Mutations in an antibody Fv against a Trebonia anti-sigma factor antagonist

The antibody covers a largely helical surface of the Trebonia anti-sigma factor antagonist, where charged and polar side chains border a hydrophobic patch. All structures and binding effects described here are computed predictions, not laboratory measurements.

Target sequence: MNDQAGPVTPVVVVLPPEIDVTNCDEVFEQLAEVLAPGIGTVVADMTGTSFCDSSGVHAIMRAYESAAARDITMRLAVSPDGSVRRVLELIGAARLMPVHETLEDALSAA

Starting Fv: VH: QVQLVQSGAEVKKPGASVKVSCKASGYTLTNAIFHWVRQAPGQGLEWIGKIYTSSDYTHFNQKFEDRATLTVDRSTSTVYMELSSLRSEDTAVYYCAKNGGLFPVYWGQGTTVTVSS VL: DIQMTQSPSSLSASVGDRVTITCRTSGNINNELAWYQQKPGKAPKLLIYNANKLEDAVPSRFSGSGSGTDYTLTISSLQPEDFATYYCQHNDFLGSTFGGGTKVEIK

Predicted complex (target, then binder):
Amino acid sequence: MNDQAGPVTPVVVVLPPEIDVTNCDEVFEQLAEVLAPGIGTVVADMTGTSFCDSSGVHAIMRAYESAAARDITMRLAVSPDGSVRRVLELIGAARLMPVHETLEDALSAA
Amino acid sequence: QVQLVQSGAEVKKPGASVKVSCKASGYTLTNAIFHWVRQAPGQGLEWIGKIYTSSDYTHFNQKFEDRATLTVDRSTSTVYMELSSLRSEDTAVYYCAKNGGLFPVYWGQGTTVTVSS
Amino acid sequence: DIQMTQSPSSLSASVGDRVTITCRTSGNINNELAWYQQKPGKAPKLLIYNANKLEDAVPSRFSGSGSGTDYTLTISSLQPEDFATYYCQHNDFLGSTFGGGTKVEIK
């Protein structure tokens, strides 16, 4: 029997170019808005994000934990050559949430 | 609707290990955060650590880092805590708890572990 | 590592009294704090999350307040069923800590 339902398409949330204390609450809300019944996967697209400090990482990780509580998978897409990936690694967030180098990789992961 | 049912009481000798199970019903463990917390007789709550079931990533209170192990068996919807090199001061009730948001909301009934010669 | 100082360690109060319990943290925890009630022989029960949000089915006489490093649980009119020990908890992806607890005894 052919599985016609198809894969559940991930919801993509494009994050701002810079994330810090001035907008981290808005970033959390942006991610939290898509955490609804029936959603299987959310991709936080940070490929256009050139700066993220510790307050930004905390906001993203709060959204990740909110998603987990609802049985929703969250993945990150982060440019491989930027400082954002380094901050995520130094703070330890990358150990919890797989970081993909492109949006395409994050969407095709499964 | 989440219910957490823990394994029964254990009596152990110093130097042994104990493995406590926590079976979740009404929930699939694809993506959850579980905590382990203990309480010695007459004492407060002490956080042992947590496991992210999506990645098997664990994080521990530094006090337990070299003695505690947290694992998950997704096929039986069960999380486990193992504590090795037991001492009398490890006598406590051990709780598992699952996040219902950013904090533990669903708690198991607790498992009494007694360490005595 | 966030250190949590909860006070008082115990108190006695009469039915109808207003009770306050405080939790101080070693660094700013950005309201990532919860309050629990525990009765003897039972698992803890979540009362307040995110510093000031009331969990479902928790009586409205319970409230949370504070920010930064100073947080307070208030019981506006103590009831006989509120005899219990109360704990604050900080939790984030870097770890978790419980306060030492406050035992509330009804006079």

Residues are numbered sequentially along each chain, not by an antibody scheme. At the start, the heavy chain covers target Y64, E65, A68, D71, T73, R95 and L96 and reaches R62. The light chain meets target H58, M61, R62, I91, A93 and L96. Each mutant is built on and compared with the baseline, the best design up to that point.

The mutant combining heavy-chain N31->S and Y57->L is predicted to be severely impaired in binding. In the baseline, N31 lies against target A68 and hydrogen-bonds to D71 and T73, while Y57 rests on target R95 and L96. Smaller side chains may weaken both sites, but the mutant cannot be placed reliably, and neither mutation can be singled out.

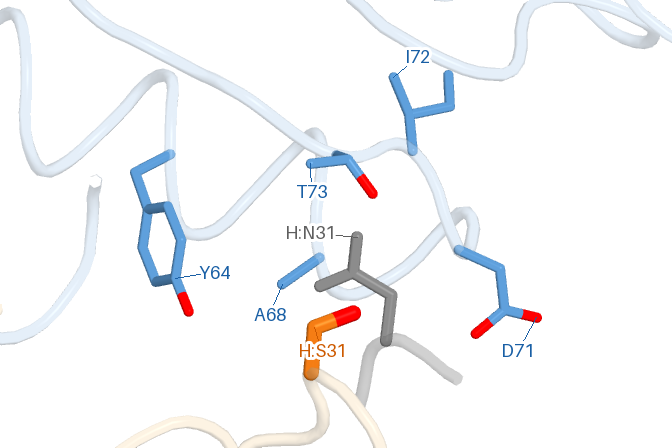
Heavy-chain N31->S, with the old side chain in gray, the new one in orange, and target Y64, A68, D71, I72 and T73 in blue. Dashes in these pictures mark polar contacts in a single prediction; the text follows the consensus of the predictions, so the two can differ.

Once heavy-chain T30->M and Y52->I are in the sequence, predicted affinity is much lower. T30 only grazes target D71, whereas Y52 contacts target Y64 and L96 and hydrogen-bonds to E65. Isoleucine lacks the ring and hydroxyl that make those contacts, although the paired mutations and an uncertain binding geometry leave the cause open.

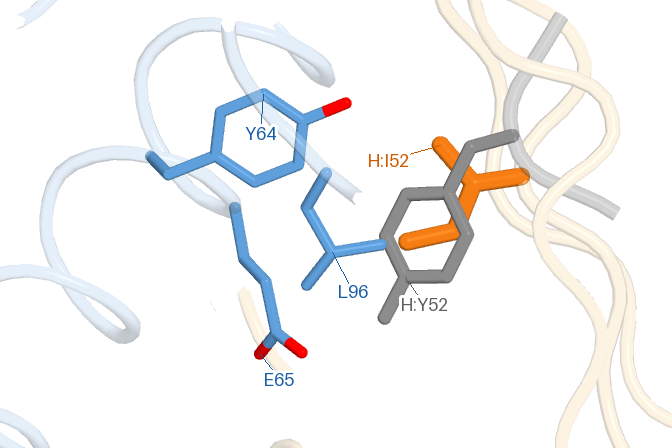
Heavy-chain Y52->I beside target Y64, E65 and L96.

The next mutation is light-chain F93->M, which is predicted to hurt binding badly. The phenyl ring sits among target H58, M61, I91, A93 and L96. The mutant yields no dependable complex, but the loss suggests that a flexible hydrophobic chain cannot replace a flat, rigid ring here.

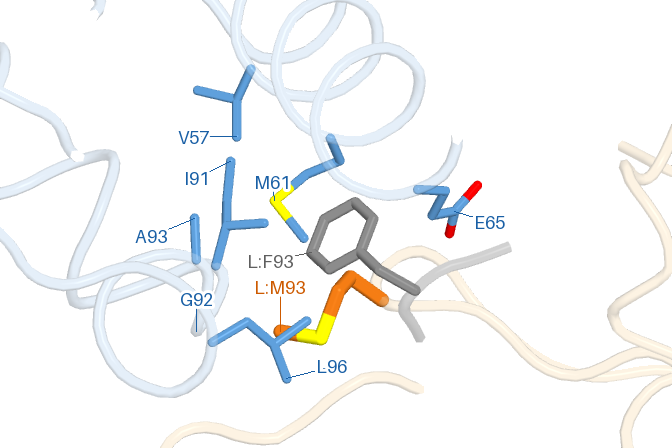
Light-chain F93->M among target M61, I91, A93 and L96.

For heavy-chain A32->S with G101->D, the computed result is a gain in binding over the baseline. Position 32 remains in slight contact with target A68. Where glycine only brushed target E65 and A69, D101 forms a hydrogen bond to target S66 and a salt bridge with R70. Light-chain D92 also gains a hydrogen bond to target H58, while heavy-chain N31 loses its backbone bond to target D71. The new charge pair plausibly helps, though this mutant does not separate the mutations. Both are carried forward.

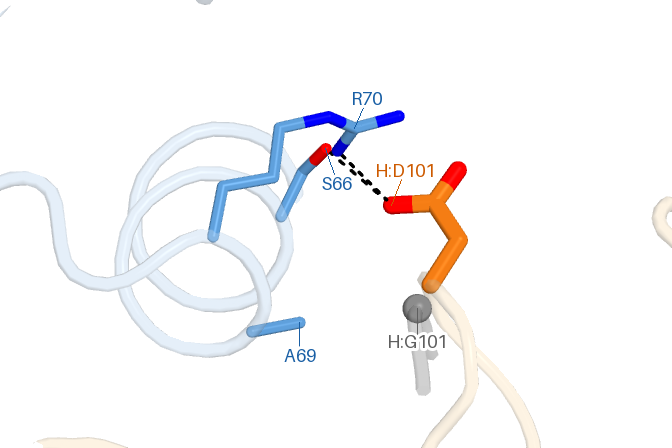
Heavy-chain G101->D with target S66, A69 and R70.

Modelled binding is impaired in the heavy-chain Y52->W mutant. Tryptophan keeps the contact with target L96 but gives up Y64 and E65, including the hydrogen bond to E65. The site appears to need the size and hydroxyl of tyrosine as well as an aromatic ring.

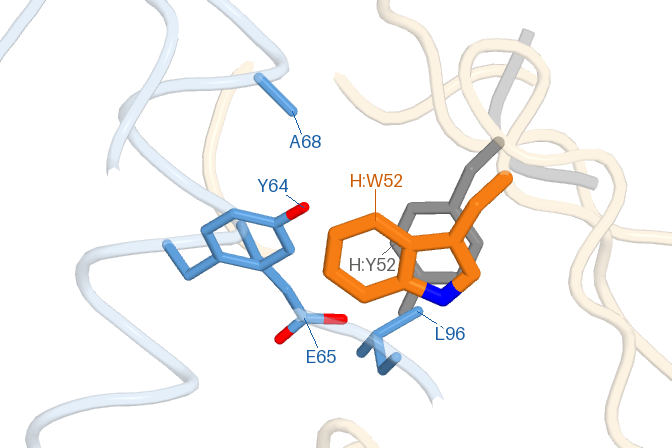
Heavy-chain Y52->W with target Y64, E65, A68 and L96.

With heavy-chain L102->Y in place, affinity is expected to be lower. Leucine touches target F28, R62, E65 and S66, and tyrosine retains all but E65. Neighboring heavy-chain D101 also loses its hydrogen bond to target S66, suggesting that the larger ring disturbs the fit of the loop.

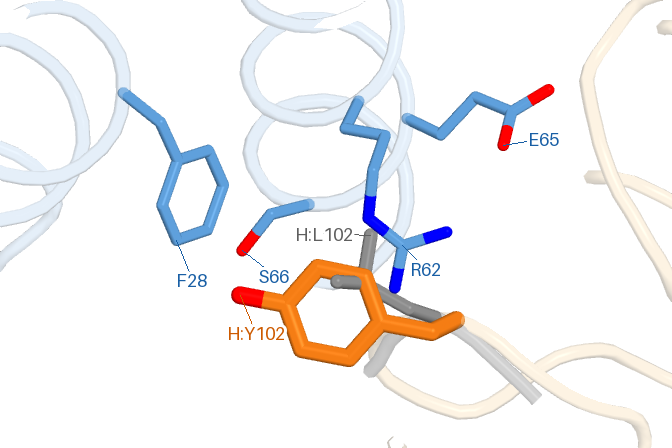
Heavy-chain L102->Y near target F28, R62, E65 and S66.

Another mutant pairs heavy-chain H59->L with N99->Q, and predicted binding hardly changes. Position 59 has no persistent target contact with either side chain. Q99 reaches target E65 with a hydrogen bond that asparagine did not make, while light-chain D92 loses its bond to target H58. The added bond brings no net benefit, and the baseline stands.

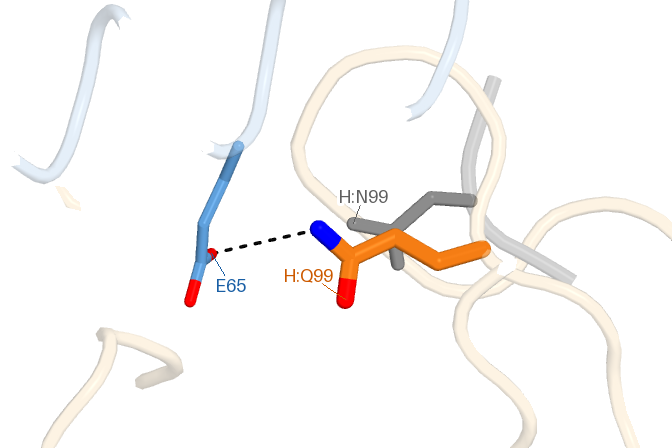
Heavy-chain N99->Q beside target E65.

For heavy-chain I33->L, the computed result is a loss of binding relative to the baseline. Isoleucine lies against target E65 and A68, but leucine keeps only E65. Moving the side-chain branch probably spoils the close fit against the helix, and a new hydrogen bond from light-chain E32 to target H58 does not compensate.

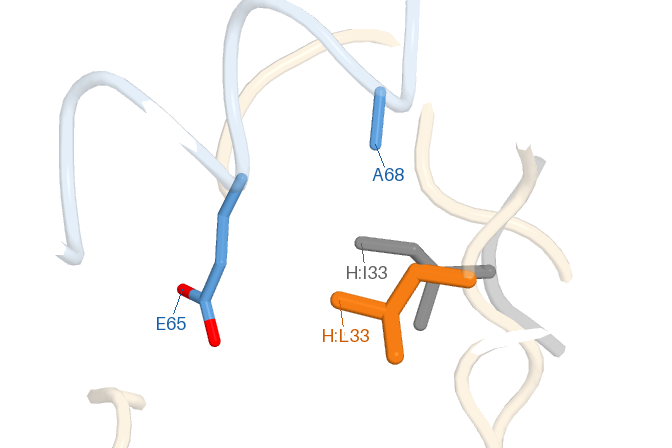
Heavy-chain I33->L with target E65 and A68.

The mutant carrying heavy-chain L102->I and light-chain N30->T shows impaired predicted binding. I102 retains target R62 but loses F28, E65 and S66. Light-chain T30 gains a backbone hydrogen bond to target R62, while light-chain E32 loses its salt bridge to that arginine. Reduced packing or the lost charge pair could account for the result.

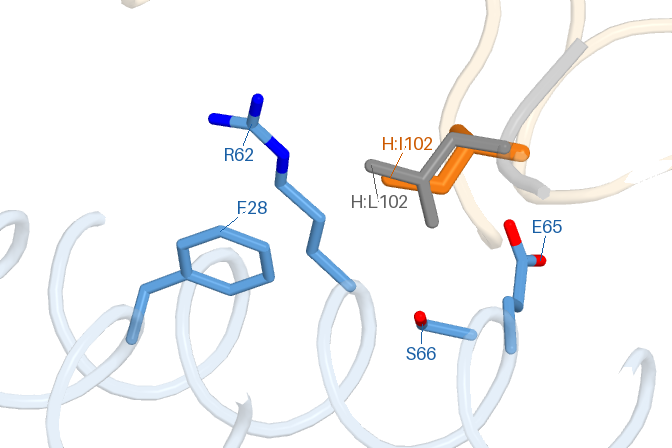
Heavy-chain L102->I near target F28, R62, E65 and S66.

Once heavy-chain H59->L is introduced alone, predicted affinity is higher, and the mutation joins the baseline. Neither side chain engages the target consistently. Heavy-chain N31 regains its backbone hydrogen bond to target D71 and light-chain D92 loses its bond to target H58, an exchange that does not clearly explain the gain. Comparison with the earlier pair suggests that heavy-chain N99->Q cancelled this benefit.

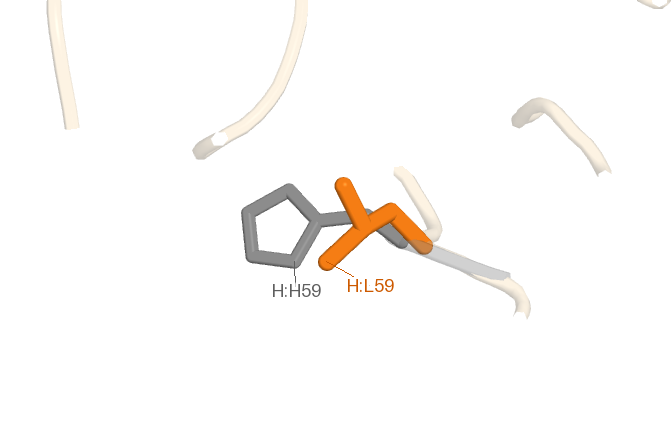
Heavy-chain H59->L, with no target residue near enough to draw.

The next mutant has heavy-chain S32->G and D101->L, which together are predicted to hurt binding. Position 32 still only grazes target A68, and heavy-chain N31 loses a hydrogen bond to the backbone of target I72. L101 touches target R70 but cannot reproduce the salt bridge or the hydrogen bond to S66. Those polar losses are a likely cause, although the glycine may contribute.

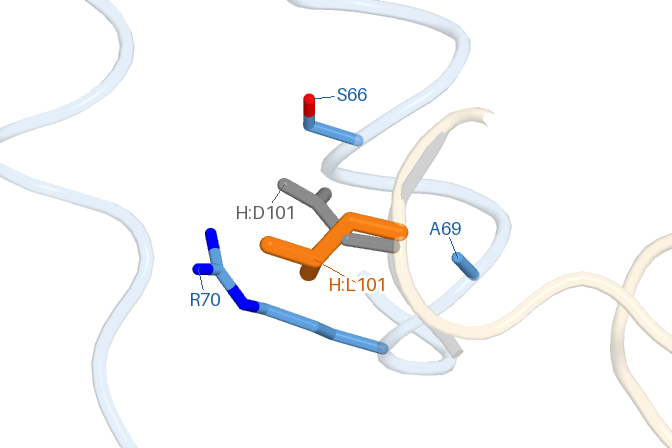
Heavy-chain D101->L with target S66, A69 and R70.

For light-chain F93->H, the outcome is a large loss in computed binding. Histidine stays against target H58 and M61 but loses E65, I91 and A93. Light-chain E32 and D92 gain contacts with target H58 without making up the difference. A smaller, polar ring seems poorly suited to the hydrophobic patch.

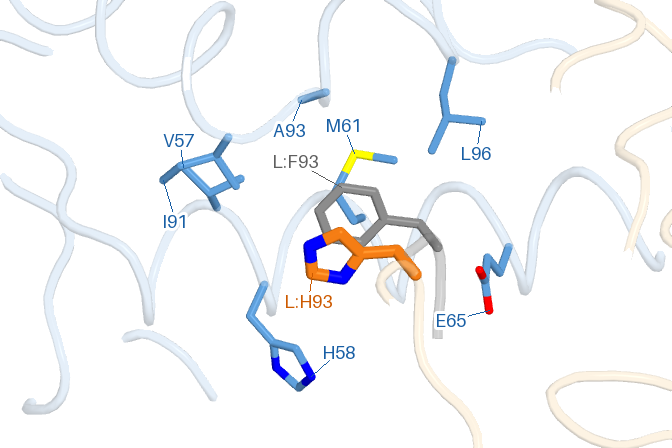
Light-chain F93->H among target H58, M61, E65, I91 and A93.

The mutant with heavy-chain D101->F and light-chain F93->Y is severely impaired in modelled binding. F101 lies against target S66 and R70 without the former polar bonds. Y93 keeps target H58, M61 and I91 but loses E65 and A93, perhaps because its hydroxyl is hard to bury. Light-chain E32 and D92 again gain contacts with target H58. The share of each mutation is unresolved.

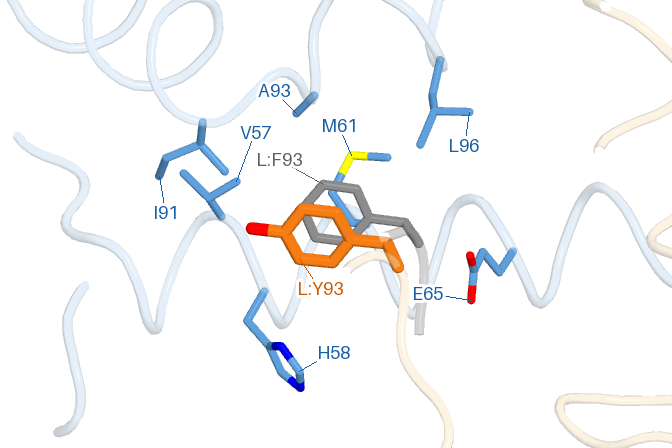
Light-chain F93->Y among target H58, M61, E65, I91 and A93.

With heavy-chain D101->T in the sequence, expected affinity is lower. Threonine makes only glancing contact with target E65, S66 and A69, and both the S66 hydrogen bond and the R70 salt bridge disappear. This isolated change supports the inference that the carboxylate matters and that a small neutral polar group is insufficient.

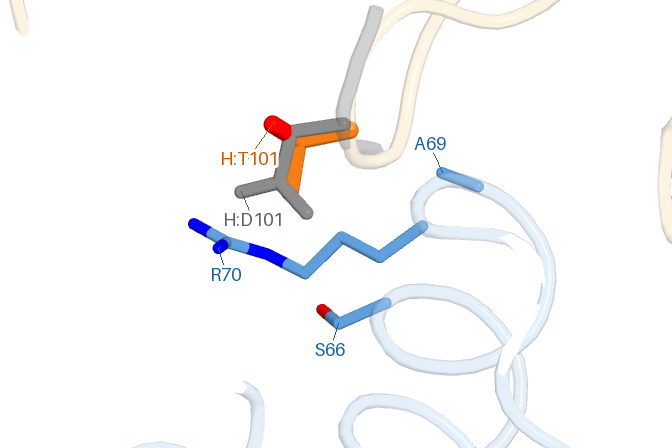
Heavy-chain D101->T with target S66, A69 and R70.

The following mutation is heavy-chain N99->D. It is predicted to weaken binding. Asparagine sits at the margin of target E65 and A69, and aspartate puts a negative charge close to E65. Since the two side chains are nearly the same shape, repulsion is the likely explanation.

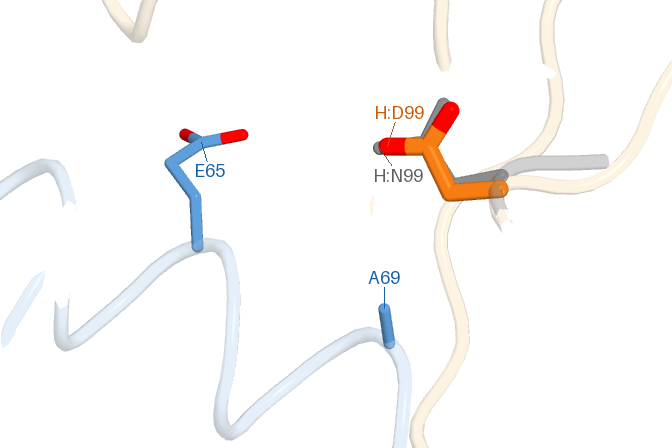
Heavy-chain N99->D beside target E65 and A69.

For heavy-chain Y57->R with light-chain F93->L, computed binding falls far below the baseline. R57 loses target R95 but stays against L96 and hydrogen-bonds to its backbone. L93 keeps target M61 while trading H58, E65, I91 and A93 for Y64, L96 and M97. Light-chain N30 and L94 gain contacts with target R62 and M61, respectively, but heavy-chain T30 and N31 lose hydrogen bonds to target D71, and N31 leaves target A68. Such widespread changes suggest a shifted interface that cannot be assigned to either mutation.

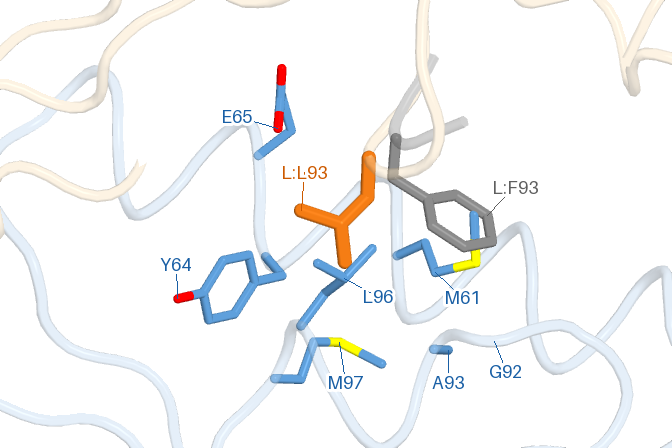
Light-chain F93->L among target M61, Y64, A93, L96 and M97.

Predicted binding of the light-chain N30->D mutant is essentially unchanged, and the mutation is not retained. Both side chains only skim target R62. The added negative charge forms no salt bridge, which may explain why the nearby arginine offers no advantage.

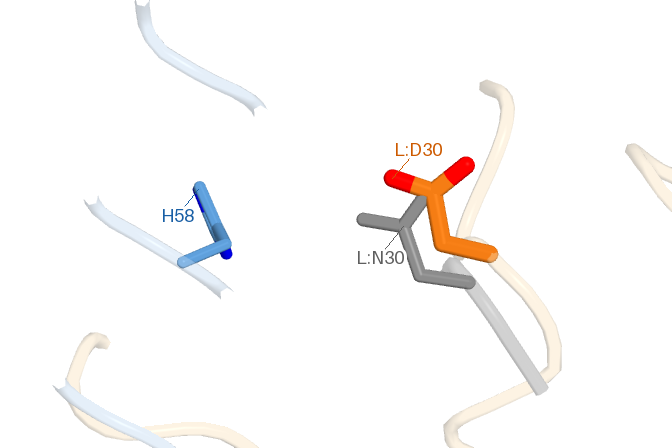
Light-chain N30->D near target H58.

Once heavy-chain Y27->R is present, predicted affinity is higher, and the mutation is retained. Tyrosine lightly touches target A69 and D71, whereas arginine makes no lasting target contact. Heavy-chain S32 gains a hydrogen bond to the backbone of target A69, and heavy-chain I33 also settles against A69. Meanwhile, heavy-chain T30 and N31 lose hydrogen bonds to target D71, and N31 leaves target A68. The benefit may therefore be indirect, arising from a reseating of this loop.

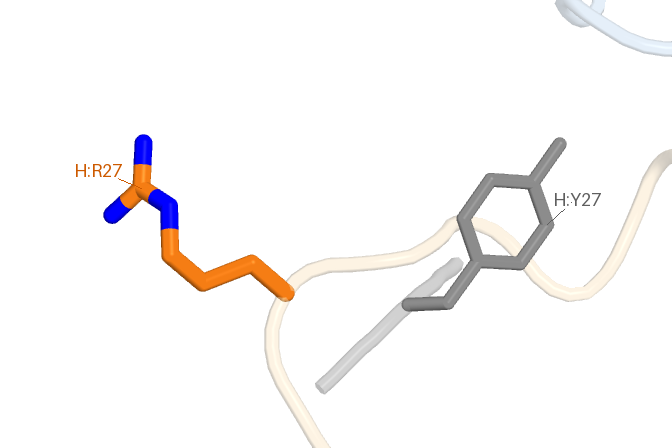
Heavy-chain Y27->R, with the old binder superimposed on the new pose and no target residue near enough to draw.

The best design overall carries heavy-chain Y27->R, A32->S, H59->L and G101->D, with the light chain unchanged. It is predicted to bind far better than the starting Fv, and its interface is modelled with confidence.

Final Fv: VH: QVQLVQSGAEVKKPGASVKVSCKASGRTLTNSIFHWVRQAPGQGLEWIGKIYTSSDYTLFNQKFEDRATLTVDRSTSTVYMELSSLRSEDTAVYYCAKNGDLFPVYWGQGTTVTVSS VL: DIQMTQSPSSLSASVGDRVTITCRTSGNINNELAWYQQKPGKAPKLLIYNANKLEDAVPSRFSGSGSGTDYTLTISSLQPEDFATYYCQHNDFLGSTFGGGTKVEIK

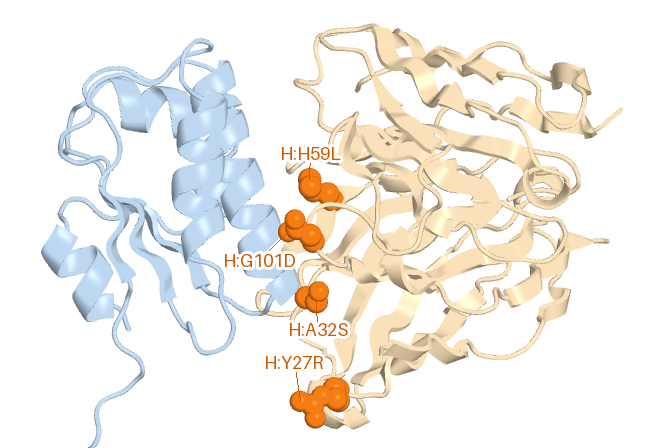
The whole final complex, with the target in pale blue, the antibody in pale orange and side chains that differ from the start as orange spheres.

The predictions favor a binder that covers the hydrophobic patch and matches the charges beside it. Light-chain position 93 is best served by phenylalanine against target H58, M61, I91 and A93. Methionine and histidine are very costly there, as are the paired mutants containing tyrosine or leucine. Heavy-chain position 52 favors tyrosine, which meets target Y64 and L96 while hydrogen-bonding to E65. Heavy-chain I33 and L102 supply aliphatic surfaces along the helix, where even a change of branching appears unfavorable.

Among polar positions, the predictions favor aspartate at heavy-chain 101, facing target S66 and R70. Salt bridges from heavy-chain K50 to target E65 and from light-chain E32 to target R62 complete the pattern, although neither residue is mutated here. Outside the direct contacts, heavy-chain R27 and L59 are preferred for less certain reasons. The changes to avoid are a negative charge at heavy-chain 99 beside target E65, a neutral replacement for heavy-chain D101, and bulkier rings at heavy-chain 52 and 102.